# Mutating a minibinder against a Bacillota N-acetyltransferase

The target is an N-acetyltransferase from Bacillota, possibly a single domain of the full protein.

Target sequence: MTVAKDFNLTKESVPTNPAFIELDAIIKMREKGIEMYGIYLADKCVGFVAIEKANEEVYRLEKLAVLPGYRHHGYGKELIDFVFNRVSDLGGKVVSIAIINDSVILKQWYIENGFIESGRKVFEHLPFEVCFMEKKI

The starting minibinder, 77 residues long: MEPKISDKELLKKVQDAARKVLGKRDVDLIFIGNVDFEGGEWTIEFVARKKSGRKAEARLYIDDETKKVRIEVLKKD

Here is the predicted structure of the unmutated complex.
């Protein structure tokens, strides 16, 4: 239950300062057991992702975002592939996500990147159905 | 204790470290994360990749006062 609330369930996530990731934010996330990574093209941050351990086998992929001007250039896939490799190195077996179920384009994109729907749930505090998806790595 | 080295300078040091580990030419992407600052020392992990796909993972240690760096290569293709 609380795991689903940790997901950033939004249609859009955009870094506000493409030259930097706020290092204080990364440090604070690491203190909570959340690994946050920025992807840099030269000196410009063009996207980011967070990884959180849910249990010994399952890691959550969270806060995946690519700058609007850099979308559809493969950076989202680069971040997902990075997460798969990182989770494998950490000894994980499954990468999980949670999305708004009606986000059809986003769901299809995750399917194209190897995720399979694993469940759906309506939470009392959310105005939409949540779709859970997993990639076995 | 507040850090003296700016985020911009840290990024520059990561870029320099990436070029040292992989060579100067054609570093395409750098993934930076697991940043920590404790006891006057920065610890930064990164994965750098060339356009060819060749990559290395390393940990960068930076003394905030002296600005001296040490690079620990964790994985290299």
């Amino acid at each position: 239950m609380t795991v689903a609330k940790d997901f950033n369930l939004t249609k859009e996530s955009v870094p506000t300062n493409p030259a930097f990731i706020e290092l204080d934010a990364i440090i604070k996330m690491r203190e909570k057991g959340i690994e946050m990574y920025g992807i840099y093209l030269a000196d410009k941050c063009v996207g980011f992702v967070a990884i959180e351990k849910a249990n010994e086998e399952v890691y959550r992929l969270e806060k995946l975002a690519v700058l609007p001007g850099y979308r559809h250039h493969g950076y989202g896939k680069e971040l997902i592939d990075f997460v798969f490799n990182r989770v494998s190195d950490l000894g994980g077996k499954v990468v999980s996500i949670a999305i708004i179920n009606d986000s059809v384009i986003l769901k299809q994109w995750y399917i194209e990147n190897g995720f399979i729907e694993s469940g759906r749930k309506v939470f009392e505090h959310l105005p939409f159905e949540v779709c859970f998806m997993e990639k076995k790595i | 204790m507040e850090p003296k080295i700016s985020d911009k300078e840290l990024l520059k040091k990561v870029q320099d470290a990436a070029r040292k580990v992989l060579g100067k030419r054609d570093v395409d992407l750098i993934f930076i994360g697991n940043v920590d600052f404790e006891g006057g020392e920065w610890t930064i992990e990164f994965v750098a990749r060339k356009k060819s796909g060749r990559k290395a993972e390393a940990r960068l240690y930076i003394d905030d006062e002296t600005k001296k760096v040490r690079i620990e290569v964790l994985k290299k293709d």

The target's site comprises a strand from Glu35 to Leu41, the loop residues Ile21, Ala42 and Asp43, and two helical surfaces. One presents Leu23, Ile26, Ile27 and Arg30, the other Glu78, Leu79, Phe82, Asn85, Arg86 and Asp89. All structures and binding effects here are computed, not measured, and may be mistaken.

## 1. p.Arg49Tyr

Binder Arg49, on strand 3, forms a salt bridge with target Glu78. Calculations indicate that tyrosine here disfavors complex formation, so the starting design remains the current lead. No reliable pose emerges, but losing the charge pair is a plausible cause.

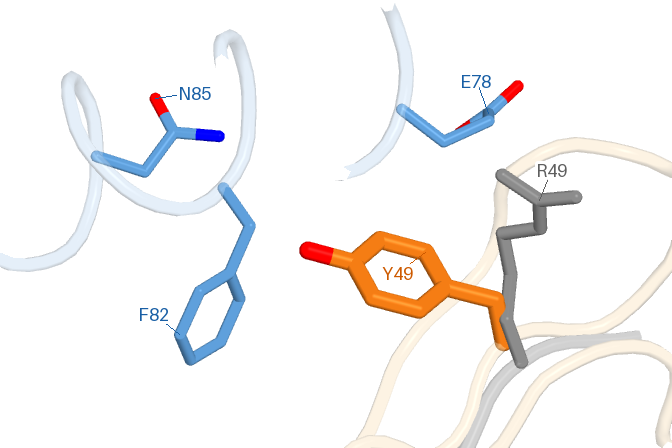
p.Arg49Tyr, with the old side chain in gray, the new in orange, and target Glu78, Phe82 and Asn85 in blue. The close-ups each come from a single predicted structure, whose polar contacts are dashed; only those that persist from model to model count as bonds in the text.

## 2. p.Leu11Phe and p.Gly33His

Binder Leu11, on helix 1, rests against target Tyr40 and Asp43, while Gly33, on strand 1, grazes target Met36 and Tyr37. The pair greatly weakens predicted binding and is dropped. The binder's placement becomes uncertain. Either larger side chain could crowd the interface.

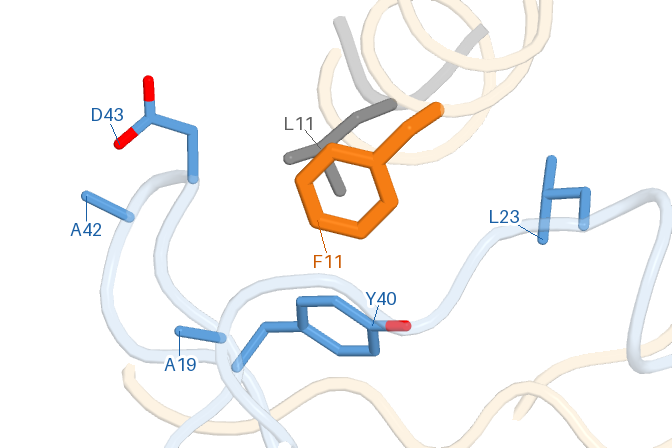
p.Leu11Phe beside target Leu23, Tyr40, Ala42 and Asp43.

## 3. p.Phe31His

Binder Phe31, on strand 1, nestles among target Ile39, Glu78, Leu79 and Phe82. The histidine variant will presumably bind far more weakly than the current lead. It has no dependable pose; a polar ring probably suits this largely hydrophobic pocket poorly.

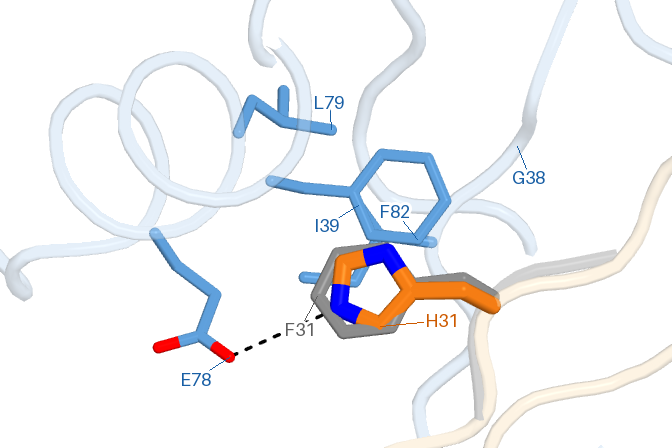
p.Phe31His among target Ile39, Glu78, Leu79 and Phe82.

## 4. p.Gln15Asn

Binder Gln15, on helix 1, hydrogen-bonds to the backbone of target Ala42 and leans on target Asp43. Introducing asparagine increases predicted affinity, and this design becomes the current lead. Asn15 keeps the hydrogen bond and now lies against Ala42 itself. The shorter amide may make that bond with less flexibility to lose.

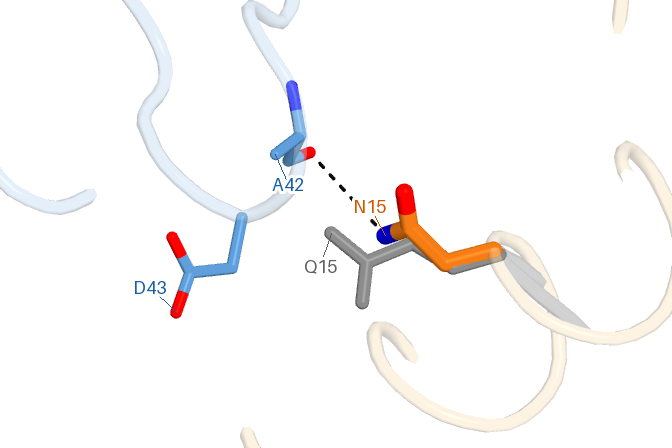
p.Gln15Asn beside target Ala42 and Asp43.

## 5. p.Arg49Ala

Binder Arg49 still pairs with target Glu78. The alanine variant's affinity probably sinks below that of the current lead. Ala49 makes no lasting contact, and a new hydrogen bond from binder Lys51 to the backbone of target His73 apparently cannot replace the salt bridge.

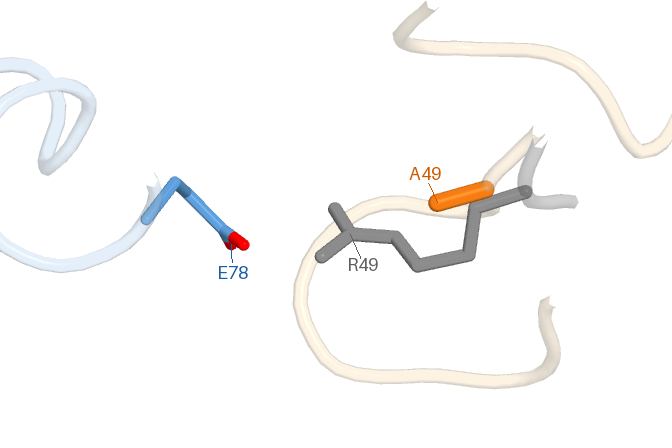
p.Arg49Ala opposite target Glu78.

## 6. p.Leu11Val

In the current lead, binder Leu11 sits against target Tyr40. Calculations indicate that valine favors complex formation, and the mutation is carried forward. Val11 contacts target Tyr40 and Asp43, while binder Asp7 gains a hydrogen bond to the backbone of target Leu23. A smaller side chain may let helix 1 settle more snugly.

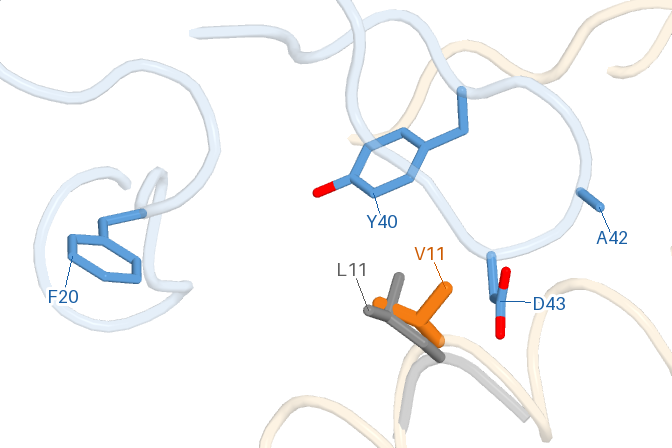
p.Leu11Val near target Phe20, Tyr40, Ala42 and Asp43.

## 7. p.Asp63Asn

Binder Asp63, on strand 4, has no persistent contact with the target. The mutation leaves predicted binding essentially unchanged and is not kept. Asn63 also stays clear of the target, which likely explains why the charge matters little.

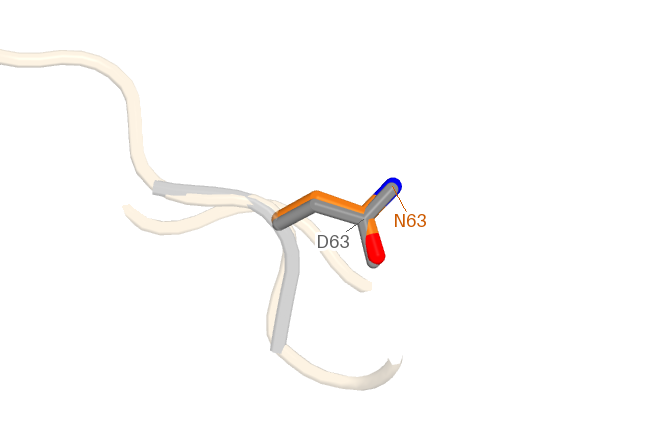
p.Asp63Asn, with no target residue near enough to draw.

## 8. p.Leu29Lys and p.Arg49Lys

Binder Leu29, on strand 1, touches target Ile39, Leu41, Tyr75 and Glu78, the last also being the partner of binder Arg49. The variant will presumably bind on par with the current lead, which stays. Both lysines form salt bridges with target Glu78, and Lys29 retains target Tyr75 but loses Ile39 and Leu41. Added charge pairing may offset lost hydrophobic contact.

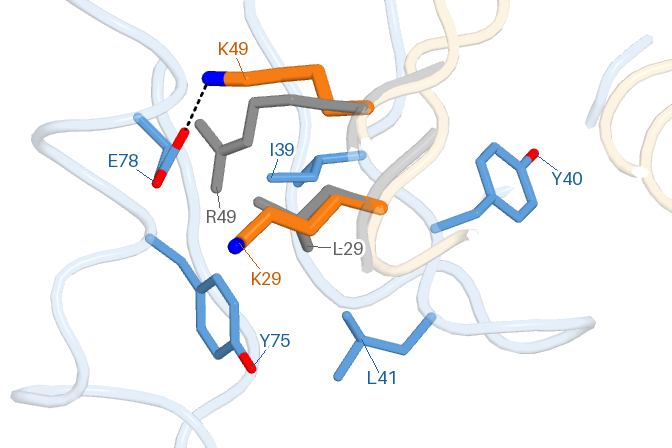
p.Leu29Lys and p.Arg49Lys near target Ile39, Leu41, Tyr75 and Glu78.

## 9. p.Ile32Leu

Binder Ile32, on strand 1, shares a backbone hydrogen bond with target Gly38 and lies against target Tyr40. Introducing leucine leaves computed affinity about the same, so isoleucine stays. Both interactions persist, suggesting that this position accepts either hydrophobic shape.

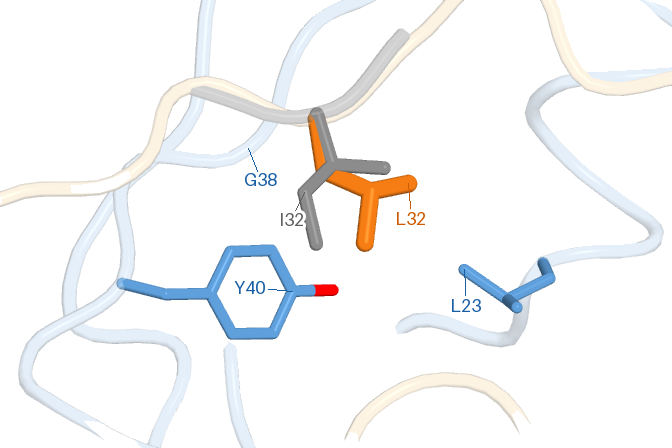
p.Ile32Leu beside target Leu23, Gly38 and Tyr40.

## 10. p.Phe31Tyr

Binder Phe31 occupies the pocket lined by target Ile39, Glu78, Leu79 and Phe82. With tyrosine, predicted affinity falls below that of the current lead. Tyr31 still meets target Ile39 and Phe82 and hydrogen-bonds to the side chain and backbone of Glu78, but loses Leu79. The new bonds may not repay the cost of burying a hydroxyl.

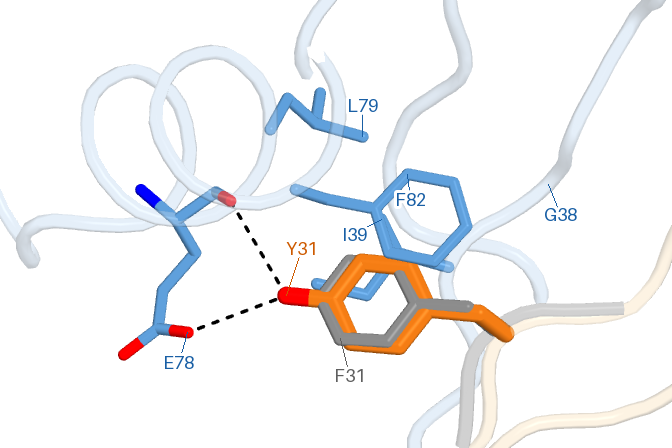
p.Phe31Tyr among target Ile39, Glu78, Leu79 and Phe82.

## 11. p.Phe31Val and p.Arg49His

Binder Phe31 fills that same pocket, and Arg49 pairs with target Glu78. Calculations indicate that these mutations together strongly disfavor complex formation. Val31 reaches only target Ile39 and Phe82, and His49 merely brushes target Glu78, which binder Leu29 no longer contacts. Binder Asp7 shifts its packing from target Leu23 to Glu22. An underfilled pocket and a missing salt bridge may both contribute.

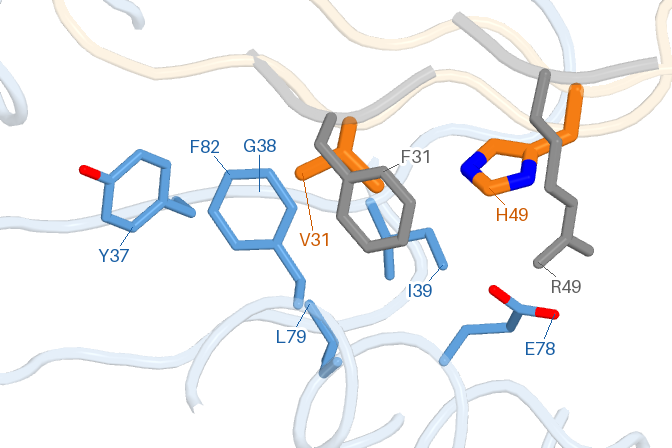
p.Phe31Val and p.Arg49His near target Ile39, Glu78, Leu79 and Phe82.

## 12. p.Ile30Leu and p.Val35His

Binder Ile30, on strand 1, pairs backbone to backbone with target Tyr40, while loop residue Val35 rests on target Ile26 and Ile27. The combination weakens modelled binding and is dropped. Leu30 keeps the pairing and adds contact with Tyr40. His35 touches target Ile27 and hydrogen-bonds to its backbone but loses Ile26, and binder Asp7 loses its hold on target Leu23. Poorer seating on this helix is plausible, though neither mutation is isolated.

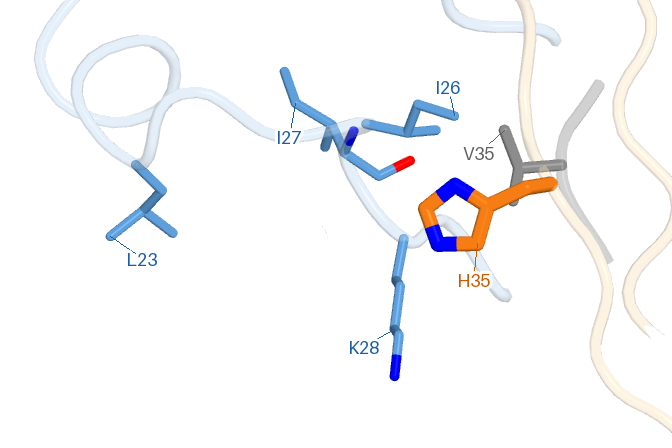
p.Val35His beside target Leu23, Ile26, Ile27 and Lys28.

## 13. p.Phe31Ser and p.Ile32Leu

Binder Phe31 sits in the pocket by target Phe82, and Ile32 contacts target Gly38 and Tyr40. This variant is expected to bind far more weakly than the current lead. Its pose is unreliable. Because p.Ile32Leu alone is neutral, the likely cause is serine, too small and polar for the pocket.

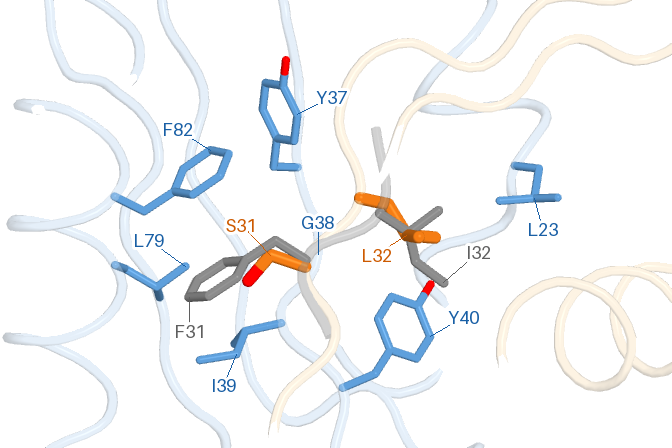
p.Phe31Ser and p.Ile32Leu laid onto the earlier design's pose, with target Ile39, Tyr40, Leu79 and Phe82.

## 14. p.Ile5Leu and p.Asp36Gly

Binder Ile5, in a loop, makes no stable contact. Binder Asp36, on strand 2, now only skims target Arg30, its original salt-bridge partner. Introducing both mutations increases predicted affinity, making this design the current lead. Leu5 grazes target Ile27, Gly36 has no lasting contact, and binder Asp7 no longer sits near target Glu22. Eased repulsion or greater backbone freedom might help, but the contacts offer no clear explanation.

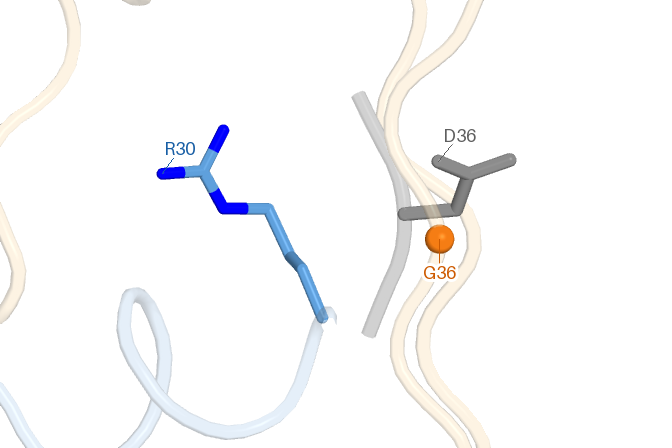
p.Asp36Gly opposite target Arg30.

## 15. p.Asp7Leu and p.Glu45Met

Binder Asp7, on helix 1, now lies against the similarly charged target Asp24 and hydrogen-bonds to the backbone of target Ala25 and Ile26. Binder Glu45, on strand 3, brushes target Tyr37. The variant's affinity probably rises above that of the current lead, which it replaces.

Leu7 settles on target Ile21 and Leu23, and Met45 on target Tyr37 and Arg86. Binder Trp42 gains contact with target Leu23, and binder Thr43 hydrogen-bonds to target Arg30. Trading acidic groups for hydrophobic contact likely helps, though each mutation's share is unknown.

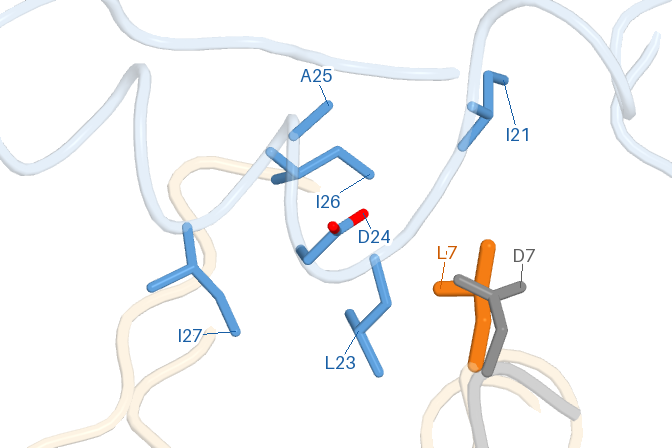
p.Asp7Leu near target Ile21, Leu23, Asp24, Ala25 and Ile26.

## 16. p.Leu29Ile and p.Met45Gln

Binder Leu29 now touches target Ile39 and Glu78, while Met45 lies on target Tyr37 and Arg86. Calculations indicate that the pair is roughly neutral toward complex formation, so it is not adopted. Ile29 keeps both partners, whereas Gln45 scarcely reaches its own. Close packing at position 45 may therefore be dispensable, unless the mutations offset each other.

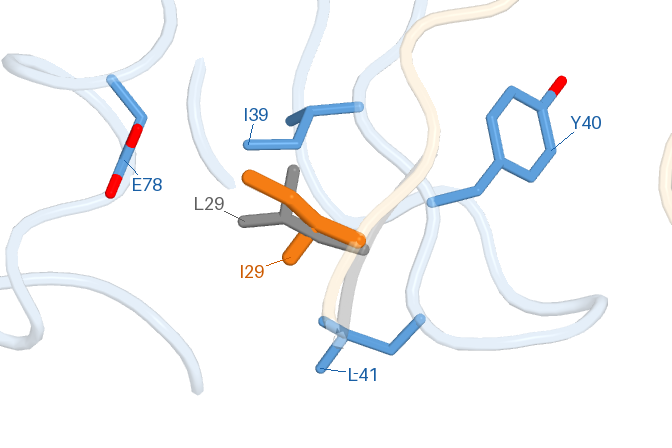
p.Leu29Ile beside target Ile39, Tyr40, Leu41 and Glu78.

## The resulting binder

The best design is design 15, which carries p.Ile5Leu, p.Asp7Leu, p.Leu11Val, p.Gln15Asn, p.Asp36Gly and p.Glu45Met. Its predicted binding is far better than the starting design's, and its interface is modelled with confidence.

Final sequence: MEPKLSLKELVKKVNDAARKVLGKRDVDLIFIGNVGFEGGEWTIMFVARKKSGRKAEARLYIDDETKKVRIEVLKKD

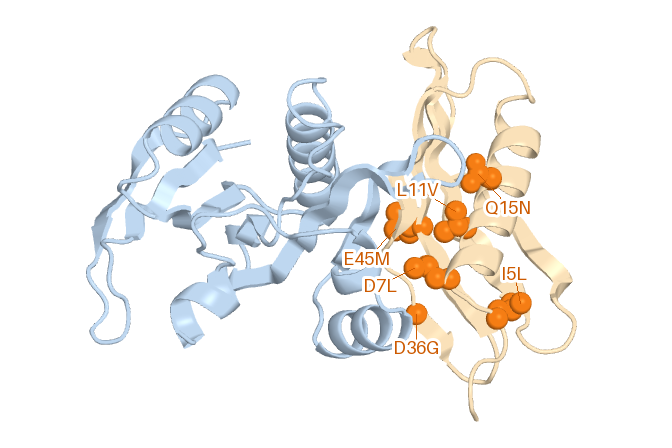
The whole final complex, with the target pale blue, the binder pale orange and the mutated side chains as orange spheres.

## What this target wants

The predictions favor a binder that pairs with the target's strand, joining the backbones of binder positions 30 and 32 to target Tyr40 and Gly38. Between them, phenylalanine at 31 best suits the pocket of target Ile39, Leu79 and Phe82. Position 49 favors a positive charge facing target Glu78, from arginine or possibly lysine.

On binder helix 1, the predictions favor compact residues: valine at 11 against target Tyr40, and asparagine at 15 bonding to target Ala42. Hydrophobic cover of target Leu23 by binder Leu7, Leu10 and Trp42 also appears useful, though it is never tested alone. Binder positions 29, 32 and 45 seem to tolerate some variation.

The changes to avoid, on these predictions, are smaller or more polar residues at 31 and loss of the charge at 49. Bulkier residues at 11, 33 and 35 also warrant caution, although that evidence comes only from paired mutations.